Editing a nanobody against a bacterial CENP-V/GFA domain-containing protein

The target is a bacterial CENP-V/GFA domain-containing protein: MIHGSCLCKEVTFTINGNLHSGRYCHCDNCRKFSGTSPAAWAMAQTSDFVIQSANNSVSKFNSGRGLRCFCAHCGSPLWFESLEYPNTIAIPLGVLDHGYIPPLKMHIWTQSRPTWCAIYDELPQHKTYP

The starting nanobody, numbered sequentially rather than by an antibody scheme: EVQLVESGGGLVQPGRSLTLSCAASGFTVSDSIMGWYRQAPGKQRELVALIEDGRIKYADSVKGRFTISRDNAKNSIYLQMNSLRPEDTALYYCAKIDLSSRNTSEPLKVYWGQGTQVTVSS

A model of the two together, with the target as the first chain:
């Protein structure tokens, strides 16, 4: 079982299953939402994902391709709910507390990589998406 | 109770056309975000087309070939599928989509129909 949380702990979640498809995303939306580049995230099945927030502290921003979900109290970016693939949740690796983290396998959206964010590994690079 | 009933699926040859229909009850389609999704064997369910008041979005793979429409008097949506290809073979689902920030206890809430099969083969 995989656990994640925001900085202030008012939002926690569990994933009863595996994360998969770990990747670095260099796109502008990920950069603006997370405040850094690249964003490292992996995918979960929506059916495995359970949210716990006693104070109802989850807030969602519709970015066009889906809902960018964050803690309304501390601002931590927490997950992405894809409109294009509604059975899938994207999880930033940085909010995970416990459980298996899959290896990061590629860079996507490298055409939007900022000049200060060099790539030093040998992972496959895709200008947009494979 | 939300109910979505798809119809119009079938077996067709490549290059032909089909029209899918979705009759909705328990809510008003004109007040909702409605869409068509599809699921091919071994693949995850994916967006085909979305319609919200004044806005329409298509998946890149169907853009220019498929047209979503809405009939508010019949409380129904449609998918006109032209120039069908074998890769369009899938179970097609009508969906009502809740993007409200008020639904904070669950991920994206989607109400699904039972699906209608579209098979494109020679």
């Amino acid at each position: 079982m995989i656990h994640g949380s925001c900085l202030c702990k008012e939002v926690t979640f569990t994933i009863n299953g595996n994360l998969h498809s770990g990747r670095y995303c260099h796109c502008d939306n990920c950069r603006k939402f997370s405040g850094t580049s690249p964003a490292a995230w992996a995918m979960a099945q929506t059916s495995d994902f359970v949210i716990q927030s006693a104070n109802n502290s989850v807030s969602k921003f519709n970015s066009g391709r889906g809902l960018r979900c964050f803690c309304a109290h501390c601002g931590s970016p927490l997950w992405f709910e894809s409109l294009e693939y509604p059975n899938t949740i994207a999880i930033p690796l940085g909010v995970l507390d416990h459980g298996y983290i899959p290896p990061l396998k590629m860079h996507i959206w490298t055409q939007s990589r900022p000049t200060w964010c060099a790539i030093y590994d040998e992972l496959p690079q895709h200008k947009t998406y494979p | 109770e939300v109910q979505l009933v798809e119809s119009g699926g079938g077996l067709v040859q490549p290059g032909r056309s089909l029209t899918l229909s979705c009759a909705a009850s328990g809510f008003t389609v004109s007040d909702s975000i409605m869409g068509w999704y599809r699921q091919a064997p071994g693949k995850q369910r994916e967006l085909v087309a979305l319609i919200e008041d004044g806005r329409i979005k298509y998946a890149d793979s169907v853009k220019g070939r498929f047209t979503i429409s809405r009939d508010n008097a019949k409380n129904s949506i449609y998918l006109q599928m032209n120039s069908l290809r074998p890769e369009d073979t899938a179970l097609y689902y009508c969906a009502k989509i809740d993007l409200s920030s008020r639904n904070t206890s669950e991920p994206l809430k989607v109400y699904w129909g039972q699906g209608t099969q579209v098979t494109v083969s020679s």

All complexes here are modeled, and the binding outcomes are predictions, not measurements.

With I97V+P107L, predicted binding to the target rises. Both edits are in the binder's CDR3. Pro107 rests against target Thr46, whereas Leu107 settles among target Phe49, Ile51, Glu81 and Ile89, a mostly hydrophobic patch of strand residues well suited to a longer aliphatic side chain. Val97 keeps only a trace of the isoleucine's contact with target Leu83, so the leucine is the likelier contributor, though neither edit is tested alone. This mutant becomes the working design.

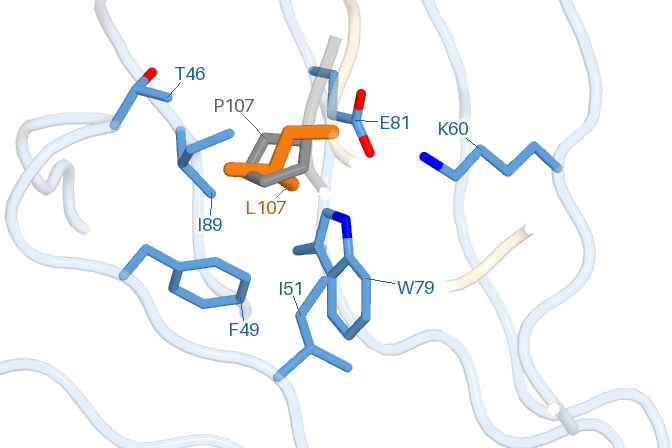
P107L, with the old side chain gray, the new one orange and target residues, including Thr46, Phe49, Ile51 and Ile89, blue. These views use one predicted model apiece and draw its polar contacts as dashes; the description keeps to bonds found in a majority of the models.

Where K57F+E106G+L107P is made, computed affinity falls sharply. The mutant cannot be placed reliably, so only the old contacts offer clues. It gives up the Leu107 packing and puts a flexible glycine at 106, whose backbone hydrogen-bonds to target Lys60. It also replaces CDR2 Lys57, which sits near target Arg65 in the working design. Any of these could contribute, and none is kept.

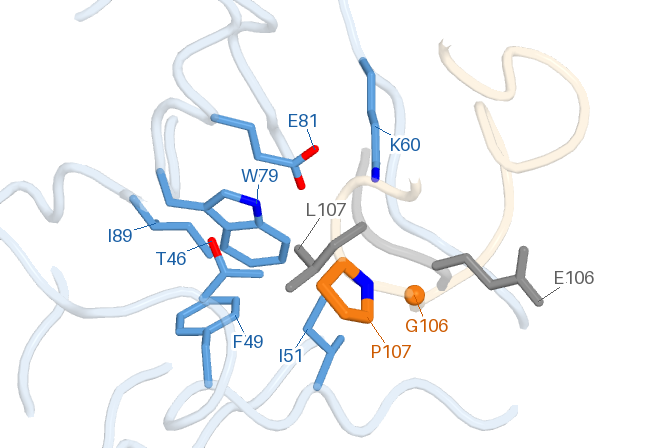
L107P and E106G beside target Phe49, Ile51, Lys60, Glu81 and Ile89.

S101G+E106S in CDR3 is expected to leave affinity about intact. Neither serine nor glycine at 101 engages the target consistently, and Ser106 makes the same bond to target Lys60 as Glu106. That bond uses the binder's backbone, which probably explains why the glutamate is dispensable. Binder Leu108 loses its packing against target Leu83 without evident cost. The working design stays as it is.

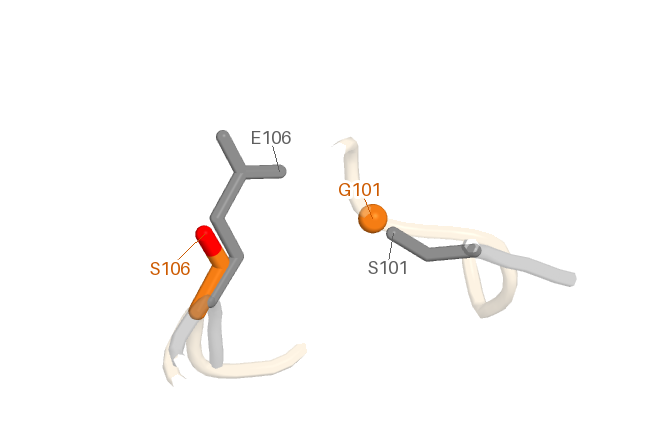
E106S and S101G, with no target residue near enough to draw.

On trying T104Y+L108H, modeled binding drops steeply, and no dependable complex emerges. In CDR3, Thr104 lies against target Val58 and hydrogen-bonds to its backbone. Binder Leu108 lies against target Glu81 and Leu83, with its own backbone bonded to Glu81. Tyrosine may be too bulky for the first site, or histidine too polar and differently shaped for the second. Both edits are discarded.

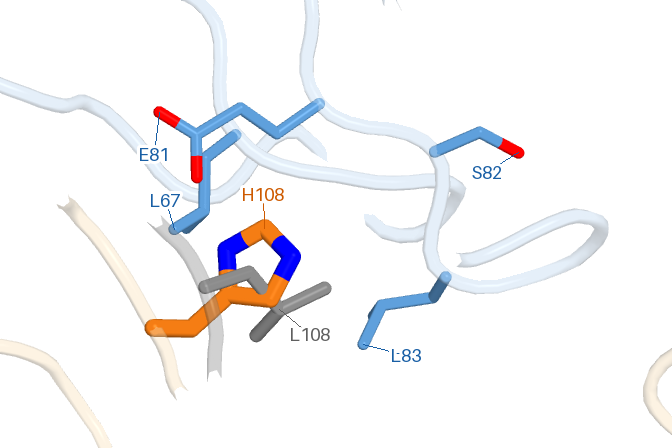
L108H overlaid on the working design's pose, with target Leu67, Glu81, Ser82 and Leu83.

Where L107I alone is made, predicted affinity falls a long way, and the binder's placement becomes uncertain. Isoleucine matches leucine in size and is just as greasy, but it branches right next to the backbone. The inference is that the patch formed by target Phe49, Ile51, Glu81 and Ile89 selects for shape as well as hydrophobicity. Leu107 stays.

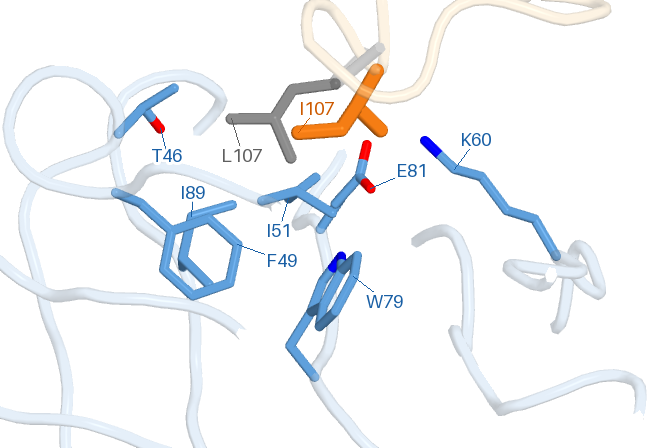
L107I overlaid on the working design's pose, among target Phe49, Ile51, Trp79 and Ile89.

K57I in CDR2 is expected to lower affinity greatly. Binder Lys57 sits close to the like charge of target Arg65, so removing it might look helpful, yet the mutant has no trustworthy binding mode. That contact does not explain the result. The lysine does form a salt bridge with target Glu84 in the starting complex, so perhaps this spot needs a long, polar side chain. The edit is dropped.

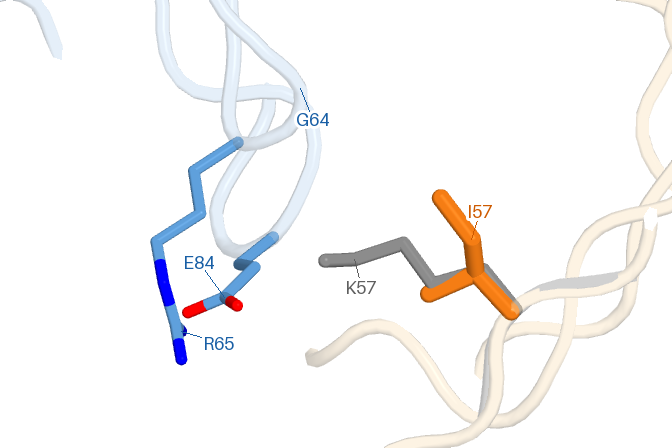
K57I overlaid on the working design's pose, near target Gly64, Arg65 and Glu84.

With D53G+T104S, computed binding holds roughly steady. CDR2 position 53 has no persistent partner before or after. At 104, serine gives up the threonine's hydrogen bond and packing with target Val58, and only brushes target Asn56, Val58 and Lys60. Those threonine contacts apparently count for little. Neither edit is carried forward from this mutant.

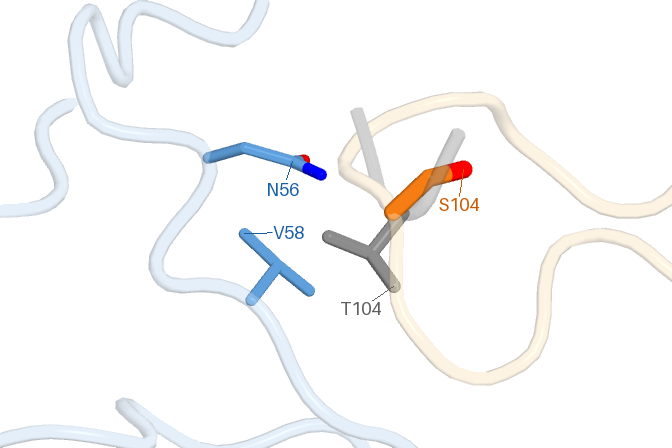
T104S next to target Asn56 and Val58.

Where T104A is made, predicted affinity is essentially preserved. Alanine still leans on target Val58 but has no hydroxyl to bond with its backbone. This single edit is cleaner evidence that the threonine's hydrogen bond is optional and a small side chain suffices. The working design keeps Thr104.

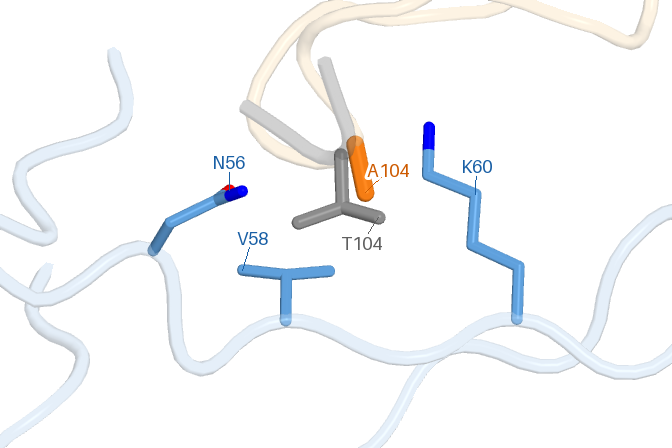
T104A with target Asn56, Val58 and Lys60.

L50D+K57T+T104Y is expected to weaken binding severely, and it yields no reliable complex. CDR2 Leu50 grazes target Leu83, so aspartate would put a charge beside a hydrophobic side chain. The mutant also loses Lys57, whose replacement by isoleucine is damaging alone, and again brings a large ring toward target Val58. The blame cannot be apportioned, and all three are left behind.

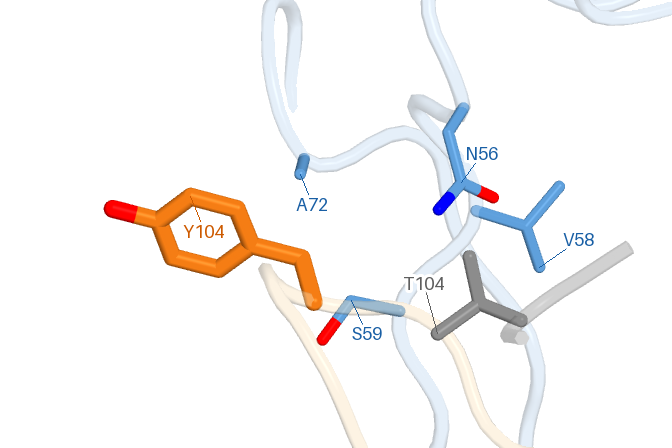
T104Y overlaid on the working design's pose, with target Asn56, Val58, Ser59 and Ala72.

With L99F+R102N in CDR3, modeled binding drops heavily and the binder's position is unresolved. Leu99 sits against target Leu67, while Arg102 has no stable contact in this working design. A rigid aromatic ring may fit poorly where two leucines meet, although the asparagine could also alter the loop's shape. The working design is unchanged.

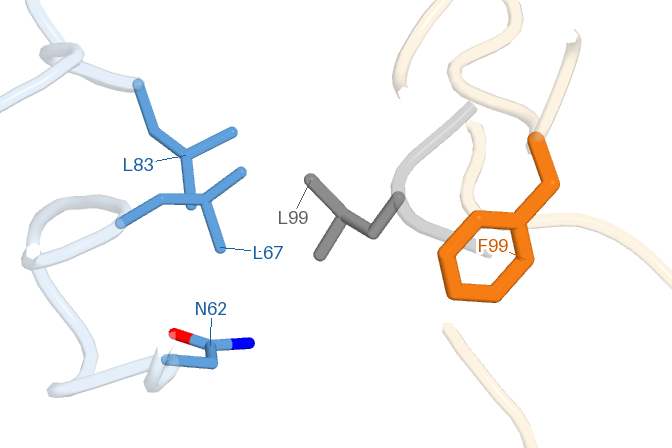
L99F overlaid on the working design's pose, facing target Asn62, Leu67 and Leu83.

Where S105D+L107F is made, computed affinity plunges, again without a credible placement. Binder Ser105 only skims target Ile51, Ser53 and Asn56, and aspartate would add a charge at the edge of the hydrophobic patch. Phenylalanine may be too large or flat for the space Leu107 fills, consistent with the shape preference suggested by L107I. Neither is kept.

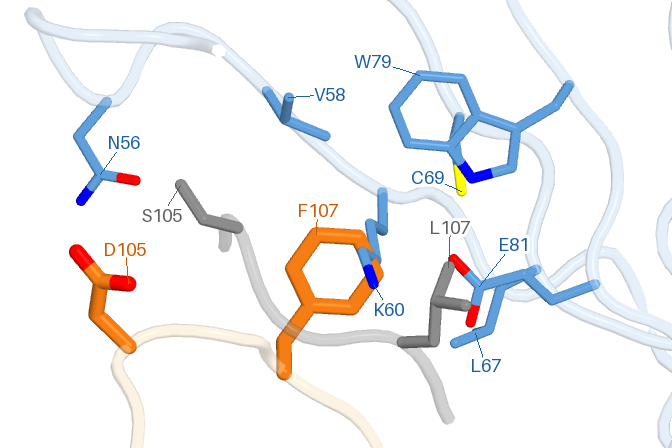
L107F and S105D overlaid on the working design's pose, near target Asn56, Val58, Lys60, Trp79 and Glu81.

E52I+N103Y+T104S is expected to raise affinity. In CDR2, Ile52 lightly meets target Leu83, where glutamate has no regular contact. In CDR3, position 103 gains a backbone hydrogen bond to target Asn56, and 104 trades its contacts with target Val58 for a backbone bond to target Lys60. Binder Ser100 also bonds to Lys60, while binder Leu108 loses its packing on target Leu83. This suggests a reseated loop, though no single edit earns the credit, and T104S brings no gain in its earlier pairing. All three enter the working design.

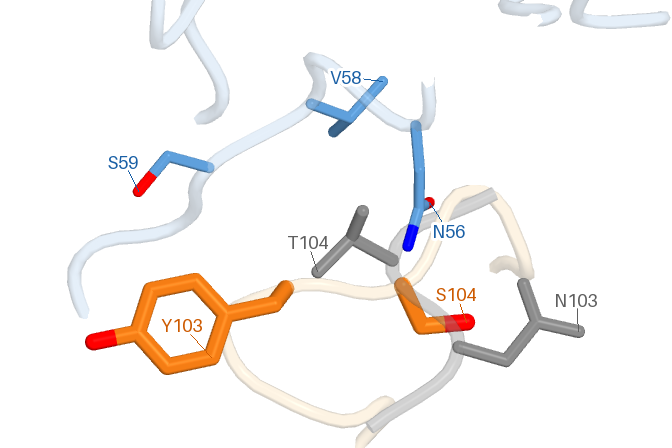
T104S and N103Y alongside target Asn56, Val58 and Ser59.

With S100D+L107N+V110P, predicted binding drops drastically, leaving no complex firm enough to interpret. Each of these CDR3 residues has a role beforehand: Ser100 bonds to target Lys60, Leu107 fills its patch, here including target Trp79, and Val110 rests on target Pro86. Aspartate could in principle pair with the lysine, but asparagine is a poor match for a hydrophobic site, and proline may distort the loop's base. The edits are rejected.

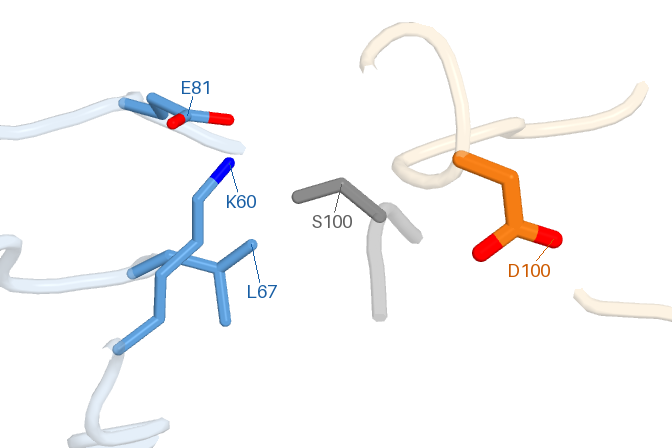
S100D overlaid on the working design's pose, with target Lys60, Leu67 and Glu81.

Where S104V is made, modeled affinity declines. Valine only grazes target Asn56, Val58 and Lys60, and the bonds to Lys60 from binder positions 104 and 100 disappear. A new contact between binder Leu107 and target Thr46 does not compensate. Similarly shaped threonine is tolerated at 104 earlier, so the branched, nonpolar side chain probably disagrees with this particular loop arrangement. Ser104 stays.

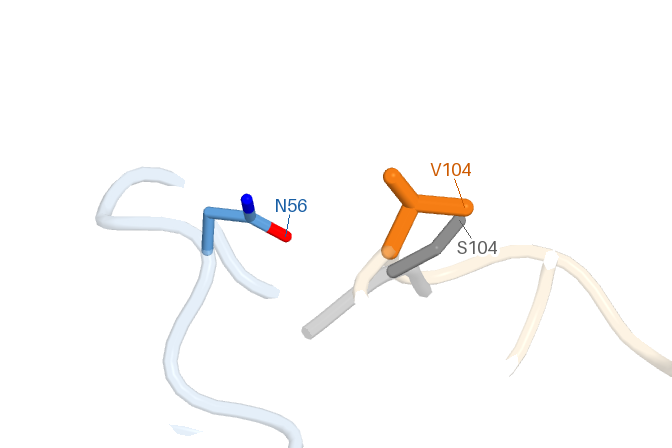
S104V beside target Asn56.

S100P in CDR3 is expected to increase affinity. The serine's hydrogen bond to target Lys60 gives way to a proline ring nestled against target Lys60 and Leu67. A lysine's long hydrocarbon stem and a neighboring leucine make a reasonable surface for that ring, and proline may also stiffen the loop in a useful shape. Pro100 joins the working design.

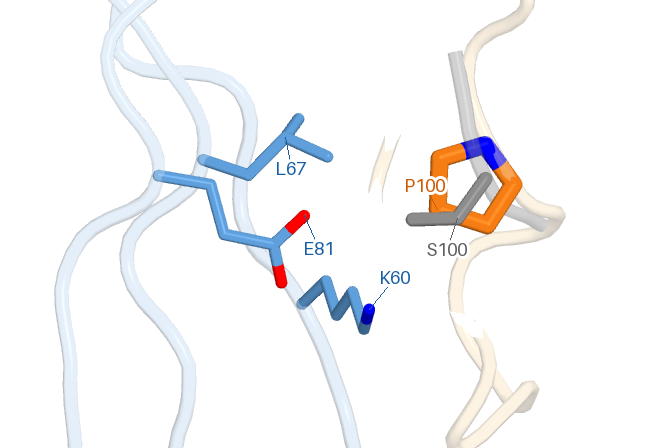
S100P with target Lys60, Leu67 and Glu81.

On trying I52N+Y103P, computed binding falls sharply. Asn52 loses the isoleucine's light contact with target Leu83. Tyr103 by now only skims target Asn56, Val58 and Ser59, and proline still skims the first two. The larger changes are nearby: binder Arg102 loses a backbone-to-backbone bond with target Lys60, and binder Ser105 stops packing against target Val58, although binder Leu108 picks up target Leu67. Proline plausibly bends this stretch out of register, but its effect is not isolated. Neither edit is kept.

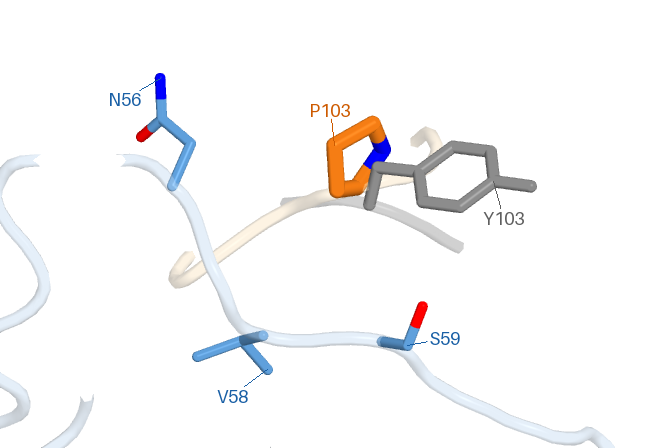
Y103P near target Asn56, Val58 and Ser59.

Where D53G+V97I+L108P is made, predicted affinity slumps badly and no convincing placement remains. Asp53 has no lasting contact and Val97 only brushes target Leu83, and both replacements appear in earlier designs that dock. L108P is therefore the main suspect. It removes the leucine lying against target Glu81 and, lacking an amide hydrogen, may disrupt the backbone bond to that residue. The mutant is set aside.

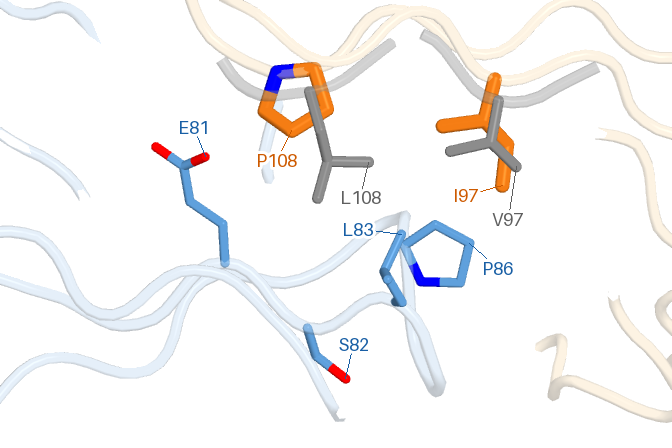
L108P and V97I with target Glu81, Ser82, Leu83 and Pro86.

The best design overall carries E52I+I97V+S100P+N103Y+T104S+P107L: EVQLVESGGGLVQPGRSLTLSCAASGFTVSDSIMGWYRQAPGKQRELVALIIDGRIKYADSVKGRFTISRDNAKNSIYLQMNSLRPEDTALYYCAKVDLPSRYSSELLKVYWGQGTQVTVSS

It is predicted to bind far better than the starting nanobody, with moderate confidence in the modeled interface.

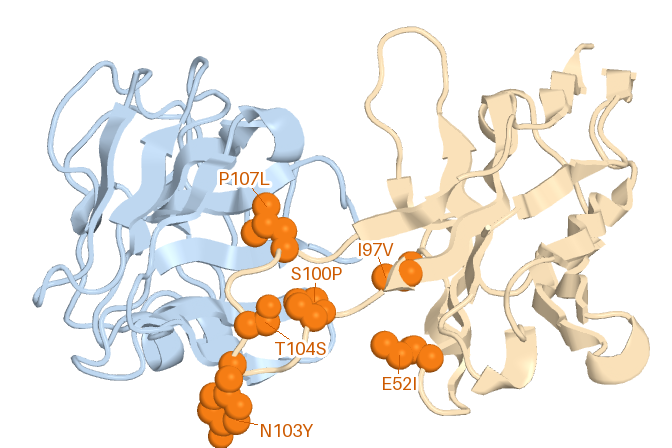
The whole final complex, with the target pale blue, the binder pale orange and side chains that differ from the start as orange spheres.

The predictions favor a binder whose CDR3 fits closely against the target's strands. The clearest preference is leucine at binder position 107, against target Phe49, Ile51, Glu81 and Ile89, where even isoleucine fares far worse. Proline is favored at 100, against target Lys60 and Leu67. The binder's backbone at 102, 104 and 106 bonds to target Lys60, with Ser105 resting on target Val58. Position 104 suits a small residue, with serine preferred over valine in the final loop. Binder Leu108, on target Glu81, and Leu99 look worth retaining, though both are changed only alongside other edits.

Outside CDR3, the models favor keeping Lys57, which ends up bonded to the backbone of target Gly64. The unedited framework holds the target's loop from Leu83 to Pro86 through Tyr37, Gln44, Glu46, Leu47 and Trp112, helped by CDR3 Val110. Binder positions 53, 101 and 106 appear tolerant of smaller side chains. The predictions argue against replacing Leu107 or Lys57 and, less directly, against aromatic bulk at 99 or 104 and proline at 103 or 108, where it could disturb the backbone bonds that hold CDR3 to the target.